# Designing a nanobody against a phage tail assembly protein

Target, the phage tail assembly protein from *Sulfuricurvum* sp.: MPKNEITSTEENNVTEERLDSVIVKLHDGKEVKMRRPKGRDMIASGVTTNPAMQEAIMISNLCMMTPQEVEDLDGDDFMLLVKERERFLK

Starting nanobody, numbered sequentially from its first residue: QVQLQESGGGLVQAGGSLRLSCAASGSILSFDSIDWDRQAPGKQRELVATILSSGSTSYADSVKGRFTISRDNAKNTVYLQMNSLKPEDTAVYYCNAFRIISTDRSRNYWGQGTQVTVSS

Backbone model:
Amino acid sequence: MPKNEITSTEENNVTEERLDSVIVKLHDGKEVKMRRPKGRDMIASGVTTNPAMQEAIMISNLCMMTPQEVEDLDGDDFMLLVKERERFLK
Amino acid sequence: QVQLQESGGGLVQAGGSLRLSCAASGSILSFDSIDWDRQAPGKQRELVATILSSGSTSYADSVKGRFTISRDNAKNTVYLQMNSLKPEDTAVYYCNAFRIISTDRSRNYWGQGTQVTVSS
Repeated sequence: MPKNEITSTEENNVTEERLDSVIVKLHDGKEVKMRRPKGRDMIASGVTTNPAMQEAIMISNLCMMTPQEVEDLDGDDFMLLVKERERFLK
Repeated sequence: QVQLQESGGGLVQAGGSLRLSCAASGSILSFDSIDWDRQAPGKQRELVATILSSGSTSYADSVKGRFTISRDNAKNTVYLQMNSLKPEDTAVYYCNAFRIISTDRSRNYWGQGTQVTVSS
């Protein structure tokens, strides 16, 4: 939610904050934007106890990819996205 | 300093169309992404559509097949074509430009928003 609704062209409407998204280049050159995980993303992945499916649900939500698109990723691209997601949690 | 100005909102009947514009004061290719977000009264803001500097696009499930994000780099303008509008699409729509400035910092720029109202 934008905190400030701007009513003047002179007001700054910018926030500088902790990195909230990254751009990931896949092996075929396609780029996806991955947002920083929130607790709701972790809760949503809890619909299953299968760890691989938990990762797929996380990636689907964070990258705005359909489940089919995630399933069709090359395995090394899938693992690249998992690795990038883990960097937010260090 | 980057400024974003949304326009094109208004009142439209269900099933109708609108095109929103987001004019930037500088090159839109200097950003990593430009997004359209929306916020309805009493609801959290939601991401609707994204266009990356590469041209890659993505959409929220609720608008896929109905909304199209596009850009005109020469005019420094990003568009949201909204077709088959539903009352549920009623919201203030915001343009957001996103830039990564370091490995752990980013910057977001916001416009003032434009109201879209879809009547049944």

Every structure and every outcome described here was computed, by predicting the complex and judging its binding interface; nothing was measured.

## Around the target's K33

Round 1 paired two substitutions, D35S in CDR1 and F98L in CDR3. Benchmarked against the starting design, the D35S + F98L variant was predicted to rank far lower for binding, so the starting design remained the working design. Binder D35 had formed a salt bridge with target K33, while binder F98 lay against target S21 and K33. The model gave no trustworthy placement for either new side chain. Serine carries no charge to pair with a lysine, and leucine lacks the aromatic ring, so either loss might have hurt; the pair cannot be separated.

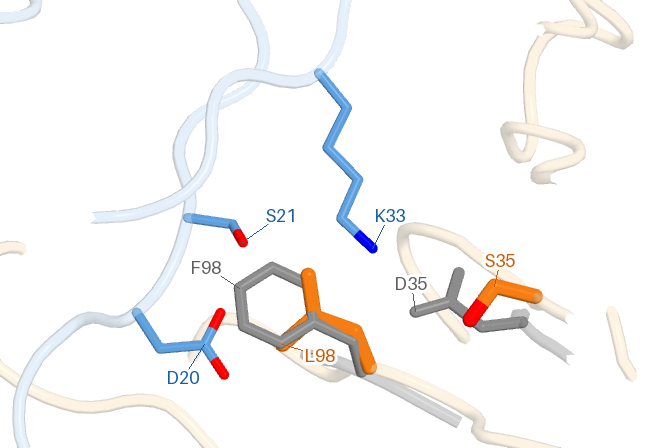
Close-up of D35S + F98L with target residues D20, S21 and K33; the old side chains are gray, the new ones orange and the target's residues blue. The close-ups each come from a single predicted structure, whose polar contacts are dashed; some don't hold up in repeat predictions, and the text doesn't count them.

Round 2 tested T50K, in CDR2. Relative to the working design, T50K was predicted to make the nanobody a much poorer binder of the target, and it was not kept. Binder T50 had made only slight contact with target K33 and M64, and the lysine could not be placed with any confidence. The likely problem is charge: the substitution brought a second positive group towards K33.

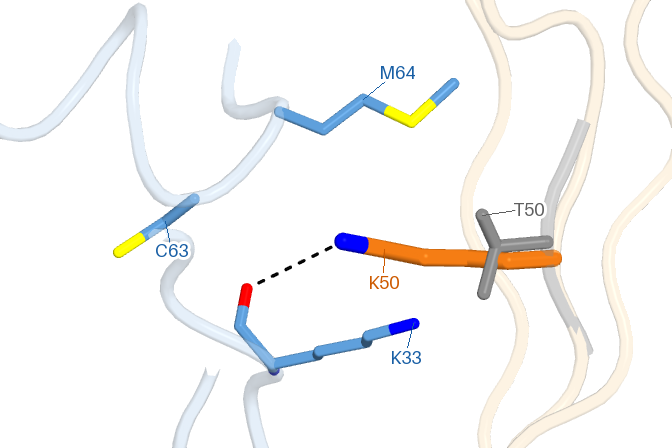
Close-up of T50K with target residues K33, C63 and M64.

Round 3 returned to position 98 with F98Q alone. With F98Q, the nanobody was expected to bind the target less avidly, a clear drop though not a collapse, and the working design stood. The glutamine gained a hydrogen bond to target S21 but gave up the phenylalanine's packing on S21 and K33. Nearby, binder S106 no longer packed on target L19, and binder N108 lost its hydrogen bond to target E17. One polar contact probably could not make up for the missing aromatic surface.

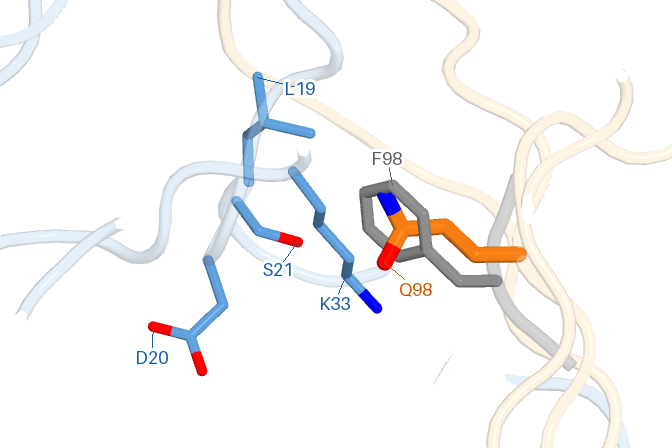
Close-up of F98Q with target residues L19, D20, S21 and K33.

## Across the three loops

Round 4 combined S58L in CDR2 with I101F in CDR3. Benchmarked against the working design, the S58L + I101F variant was predicted to rank far lower for binding and was set aside. Binder S58 had only grazed target M64, and binder I101 had packed on target E16. Neither replacement settled into a reliable position. Both were larger and nonpolar, but the contacts do not show which one did the damage, or how.

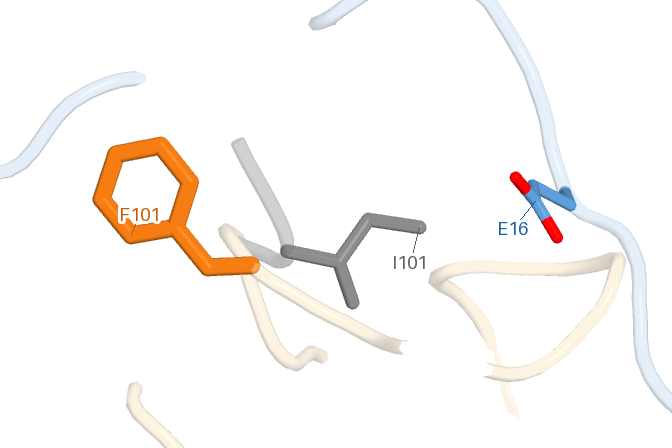
Close-up of I101F, laid onto the earlier design's pose, with target residue E16.

Round 5 joined D32M in CDR1 to F98Q in CDR3. Relative to the working design, D32M + F98Q was predicted to make the nanobody a much poorer binder, and the working design was unchanged. Binder D32 had packed on target I23, and F98 on S21 and K33; neither new side chain had a dependable placement. F98Q alone had cost less in round 3, so D32M, or its combination with F98Q, probably added to the loss. That is surprising on polarity alone, since methionine might have been expected to suit an isoleucine.

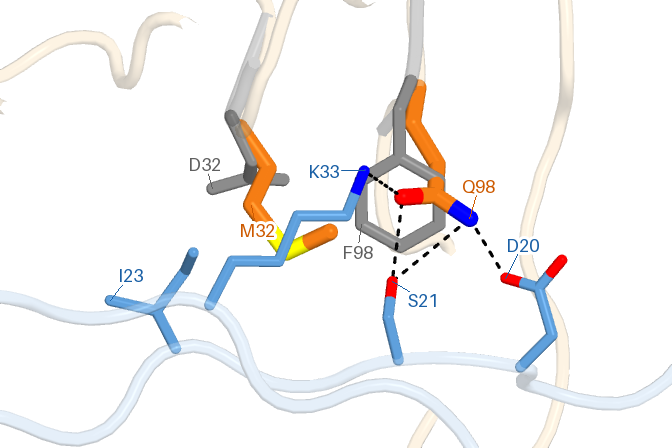
Close-up of D32M + F98Q with target residues D20, S21, I23 and K33.

Round 6 tried R107M, in CDR3. With R107M, the nanobody was expected to bind the target much as before, and a tie did not displace the working design. Binder R107 had packed on target V14 and E16 and formed a salt bridge with E16. The methionine lost that charge pairing and the V14 contact, but packed on T15 and E16. Its flexible nonpolar chain may have compensated for the missing salt bridge.

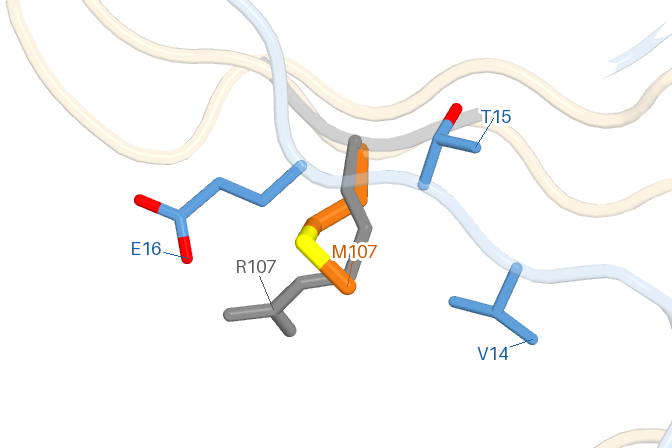
Close-up of R107M with target residues V14, T15 and E16.

Round 7 placed an acid at position 98, with F98E. Benchmarked against the working design, the F98E variant was predicted to rank far lower for binding, and it went no further. On charge alone, a glutamate near target K33 looks reasonable. But the phenylalanine had packed on both S21 and K33, and the model found no convincing placement for its replacement. As with glutamine, the likely cost was the aromatic surface, which a charge did not replace.

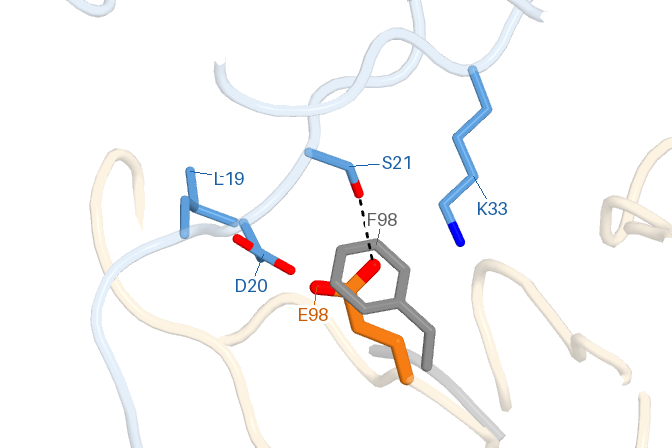
Close-up of F98E with target residues L19, D20, S21 and K33.

Round 8 changed D35E in CDR1 and R107N in CDR3 together. Relative to the working design, D35E + R107N was predicted to make the nanobody a much poorer binder, so nothing was carried forward. Binder D35 had its salt bridge with target K33; R107 had its own with E16, plus packing on V14 and E16. No reliable contacts emerged for either newcomer. R107M had shown that losing the arginine need not be costly, so the longer acid at 35 is a suspect, but asparagine at 107 was never tested alone.

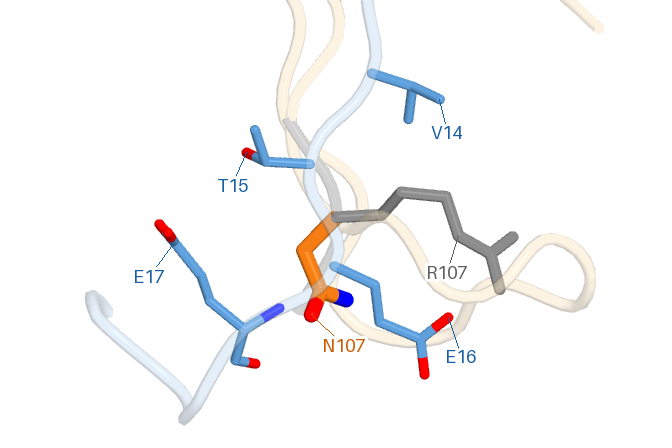
Close-up of R107N, laid onto the earlier design's pose, with target residues V14, T15, E16 and E17.

## CDR2 from E31 to M64, and CDR3 at N108

Round 9 tested S58Q, in CDR2. With S58Q, the nanobody was expected to bind the target more avidly, by a clear margin, and the substitution was carried forward into a new working design. The serine had only brushed target M64. The glutamine packed on V32, K33 and M64, and its side chain hydrogen-bonded to the backbone of K33 and C63. Binder S56 also gained packing on target E31, while R107 lost its packing on E16. A longer polar side chain probably suits this spot because it can pack and hydrogen-bond at once.

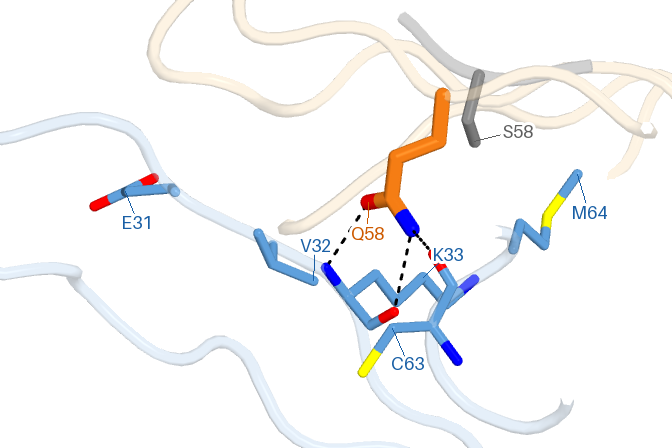
Close-up of S58Q with target residues E31, V32, K33, C63 and M64.

Round 10 introduced two acids, L52D in CDR2 and N108D in CDR3. Benchmarked against the working design, the L52D + N108D variant was predicted to rank far lower for binding, and the S58Q design stayed in place. Binder L52 had packed on target I23, E31, V32 and K33. Binder N108 had paired backbone to backbone with T15 and hydrogen-bonded to E17 and D20. Neither aspartate could be placed with confidence. Each brought negative charge towards target acids, E31 in one case and E17 and D20 in the other, so repulsion is a plausible cause, though the two effects cannot be divided.

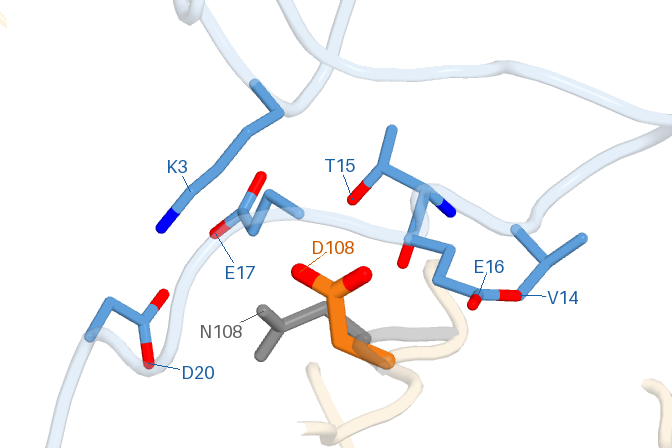
Close-up of N108D, laid onto the earlier design's pose, with target residues K3, V14, T15, E16, E17 and D20.

## The CDR3 side chains F98 and Y109

Round 11 tried F98W. Relative to the working design, F98W was predicted to make the nanobody an equivalent binder, so phenylalanine was retained. The tryptophan kept the packing on target S21 and K33, extended it to I23, and added a hydrogen bond to D20. In exchange, binder S106 lost its hydrogen bonds to D20, including one to its backbone, and binder N108 lost its own to D20. The gains and losses may simply have balanced.

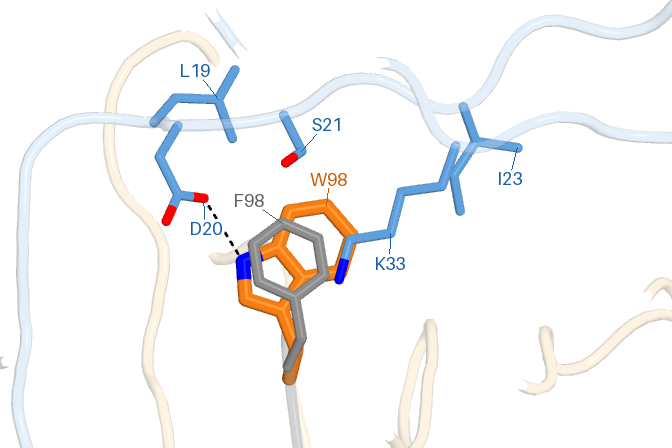
Close-up of F98W with target residues L19, D20, S21, I23 and K33.

Round 12 tested Y109R. With Y109R, the nanobody was expected to bind the target just as before, and the working design did not change. Binder Y109 had packed on target V14. The arginine kept that contact and formed a salt bridge with E11, while neighboring binder W110 gained packing on T15. The contacts look richer on paper, and they do not explain why no improvement was predicted.

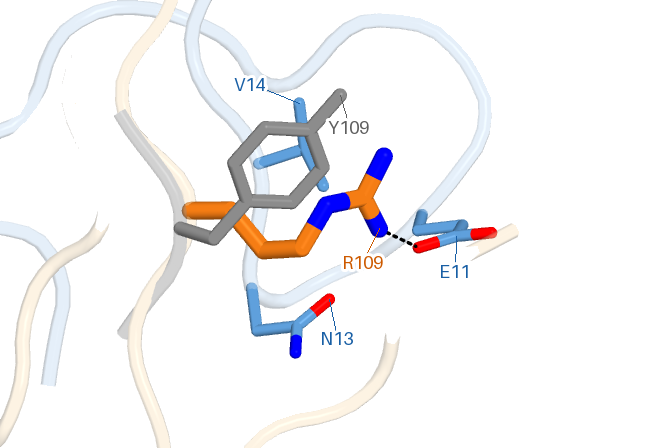
Close-up of Y109R with target residues E11, N13 and V14.

## CDR2 at E31, with changes in CDR1 and CDR3

Round 13 combined S56D in CDR2 with R99L in CDR3. Benchmarked against the working design, the S56D + R99L variant was predicted to rank clearly higher for binding, and both substitutions were carried forward. Binder S56 had packed on target E31 and hydrogen-bonded through its side chain to the E31 backbone. The aspartate kept both contacts and also packed on K30, whose positive charge probably suits an acid. Position 99 had no steady contact with the target before or after, and binder D32 regained packing on I23. The contacts favor S56D as the source of the gain, but R99L was not tested separately.

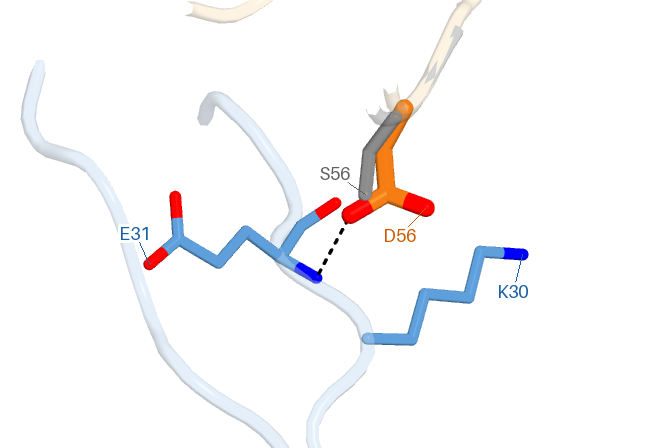
Close-up of S56D with target residues K30 and E31.

Round 14 made two conservative changes, D32E in CDR1 and I100V in CDR3. Relative to the working design, D32E + I100V was predicted to make the nanobody a poorer binder, by a plain margin, and neither change was kept. The glutamate still packed on target I23, as the aspartate had, and the valine still packed on L19, as the isoleucine had. The listed partners were the same, so the contacts do not account for the drop.

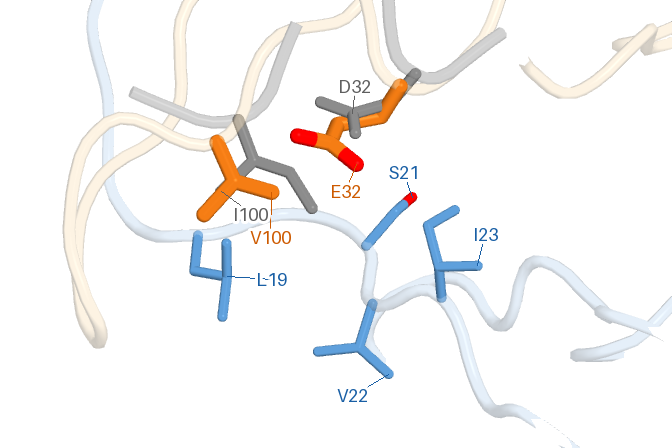
Close-up of D32E + I100V with target residues L19, S21, V22 and I23.

Round 15 paired L52R in CDR2 with R105K in CDR3. With L52R + R105K, the nanobody was expected to bind the target far less avidly, and the working design held. The arginine at 52 kept the leucine's packing on target I23, E31, V32 and K33, and its side chain added a hydrogen bond to the E31 backbone. At 105, the arginine's packing on E17 gave way to faint contact with E17, R18 and L19. Binder R45 and Y94 gained packing on P2, but D32 lost I23, S106 lost its hydrogen bond to the D20 backbone, and binder D56 now sat close to the like-charged E31. A positive charge at 52, beside K33, may have been unwelcome, yet the contacts do not fully explain so large a fall.

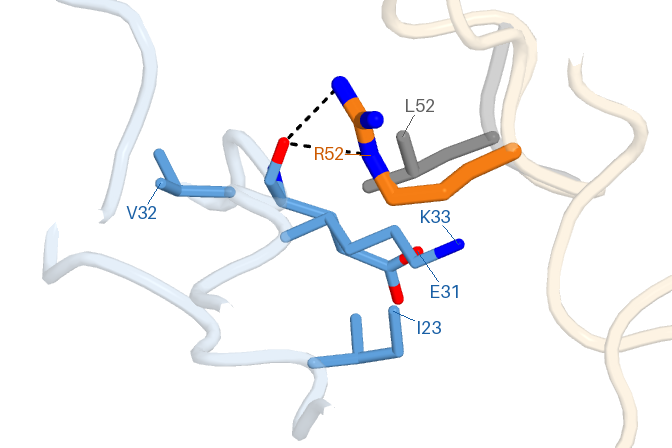
Close-up of L52R with target residues I23, E31, V32 and K33.

## CDR3 along S21, D20 and E17

Round 16 tried F98W again, now on the design carrying Q58, D56 and L99. Benchmarked against that working design, the F98W variant was predicted to rank equally for binding, and phenylalanine stayed. The tryptophan again packed on target S21, I23 and K33 and hydrogen-bonded to D20. Binder R107 gained packing on E16, while D32 lost its contact with I23 and S106 its hydrogen bond to the D20 backbone. Either large aromatic side chain seems to serve here.

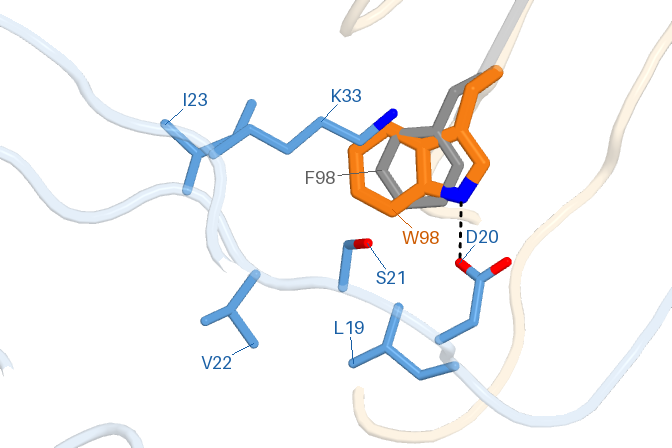
Close-up of F98W with target residues L19, D20, S21, V22, I23 and K33.

Round 17 tested N108H. Relative to the working design, N108H was predicted to make the nanobody a better binder, by a clear margin, and it was carried forward. The histidine kept the backbone pairing with target T15 and the hydrogen bond to E17, then added a hydrogen bond to D20 and packing on E17. Binder R107 gained packing on E16, and W110 a hydrogen bond to T15. There were losses too: D32 from I23, the salt bridge between binder K64 and target E69, and S106 from L19. Histidine probably helps because its ring can both pack and hydrogen-bond beside these acids.

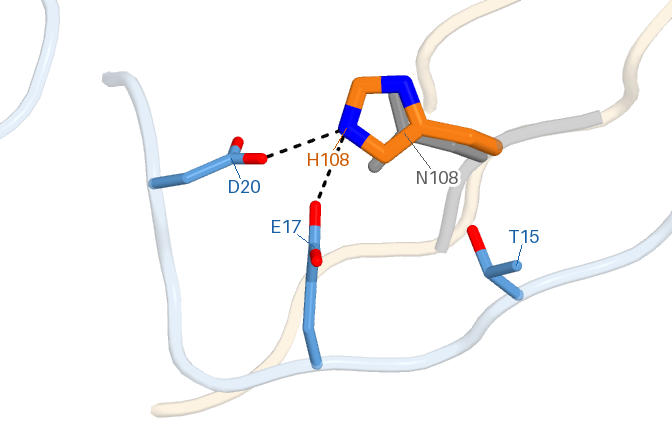
Close-up of N108H with target residues T15, E17 and D20.

## The final design

The best design of the run was the one reached with N108H. It carries S56D, S58Q, R99L and N108H, and was predicted to bind far better than the starting nanobody, with a confidently modelled interface.

Final nanobody: QVQLQESGGGLVQAGGSLRLSCAASGSILSFDSIDWDRQAPGKQRELVATILSSGDTQYADSVKGRFTISRDNAKNTVYLQMNSLKPEDTAVYYCNAFLIISTDRSRHYWGQGTQVTVSS

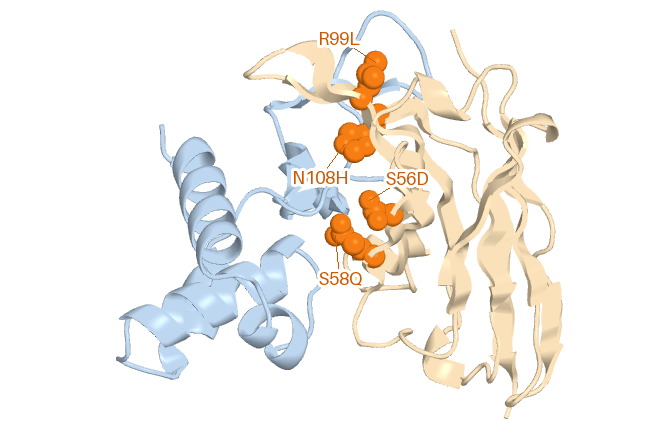
The whole final complex, with the target pale blue, the binder pale orange and the side chains that differ from the start shown as orange spheres.

## What this target wants from a binder

The predictions favor a binder that covers the strand residues from V14 to I23 with CDR3 and those from K30 to K33 with CDR2, with an acid from CDR1 reaching K33.

At position 98 they favor a large aromatic side chain. Phenylalanine and tryptophan were equivalent in two backgrounds, glutamine was worse and glutamate much worse. Leucine failed only alongside D35S, so its own effect is unknown. Aspartate at 35 is worth keeping for its salt bridge with K33, although both replacements were tested in pairs.

In CDR2, a long polar side chain such as glutamine is favored at 58, where it reaches K33, C63 and M64. Aspartate at 56 looks useful beside K30, with the caveat that it arrived with R99L. Leucine at 52 is the safest choice, since aspartate and arginine both appeared in much poorer pairs. Lysine at 50, close to K33, is best avoided.

In CDR3, position 108 favors a side chain that can hydrogen-bond to E17 and D20, and histidine did better than asparagine. Aspartate there is a risk on charge grounds, though it was tried only with L52D. Positions 107 and 109 are more forgiving: methionine matched arginine at 107, and arginine matched tyrosine at 109. The existing residues at 32, 100, 101 and 105 are sensible defaults, but their replacements were tested only in combination, so their individual importance remains open.

The broader lesson is to match charge locally. This surface places acids such as E16, E17, D20 and E31 close to lysines K30 and K33, so a charge that suits one neighbor may trouble the next. Nor is charge enough by itself: at position 98, an acid near K33 was no substitute for an aromatic ring.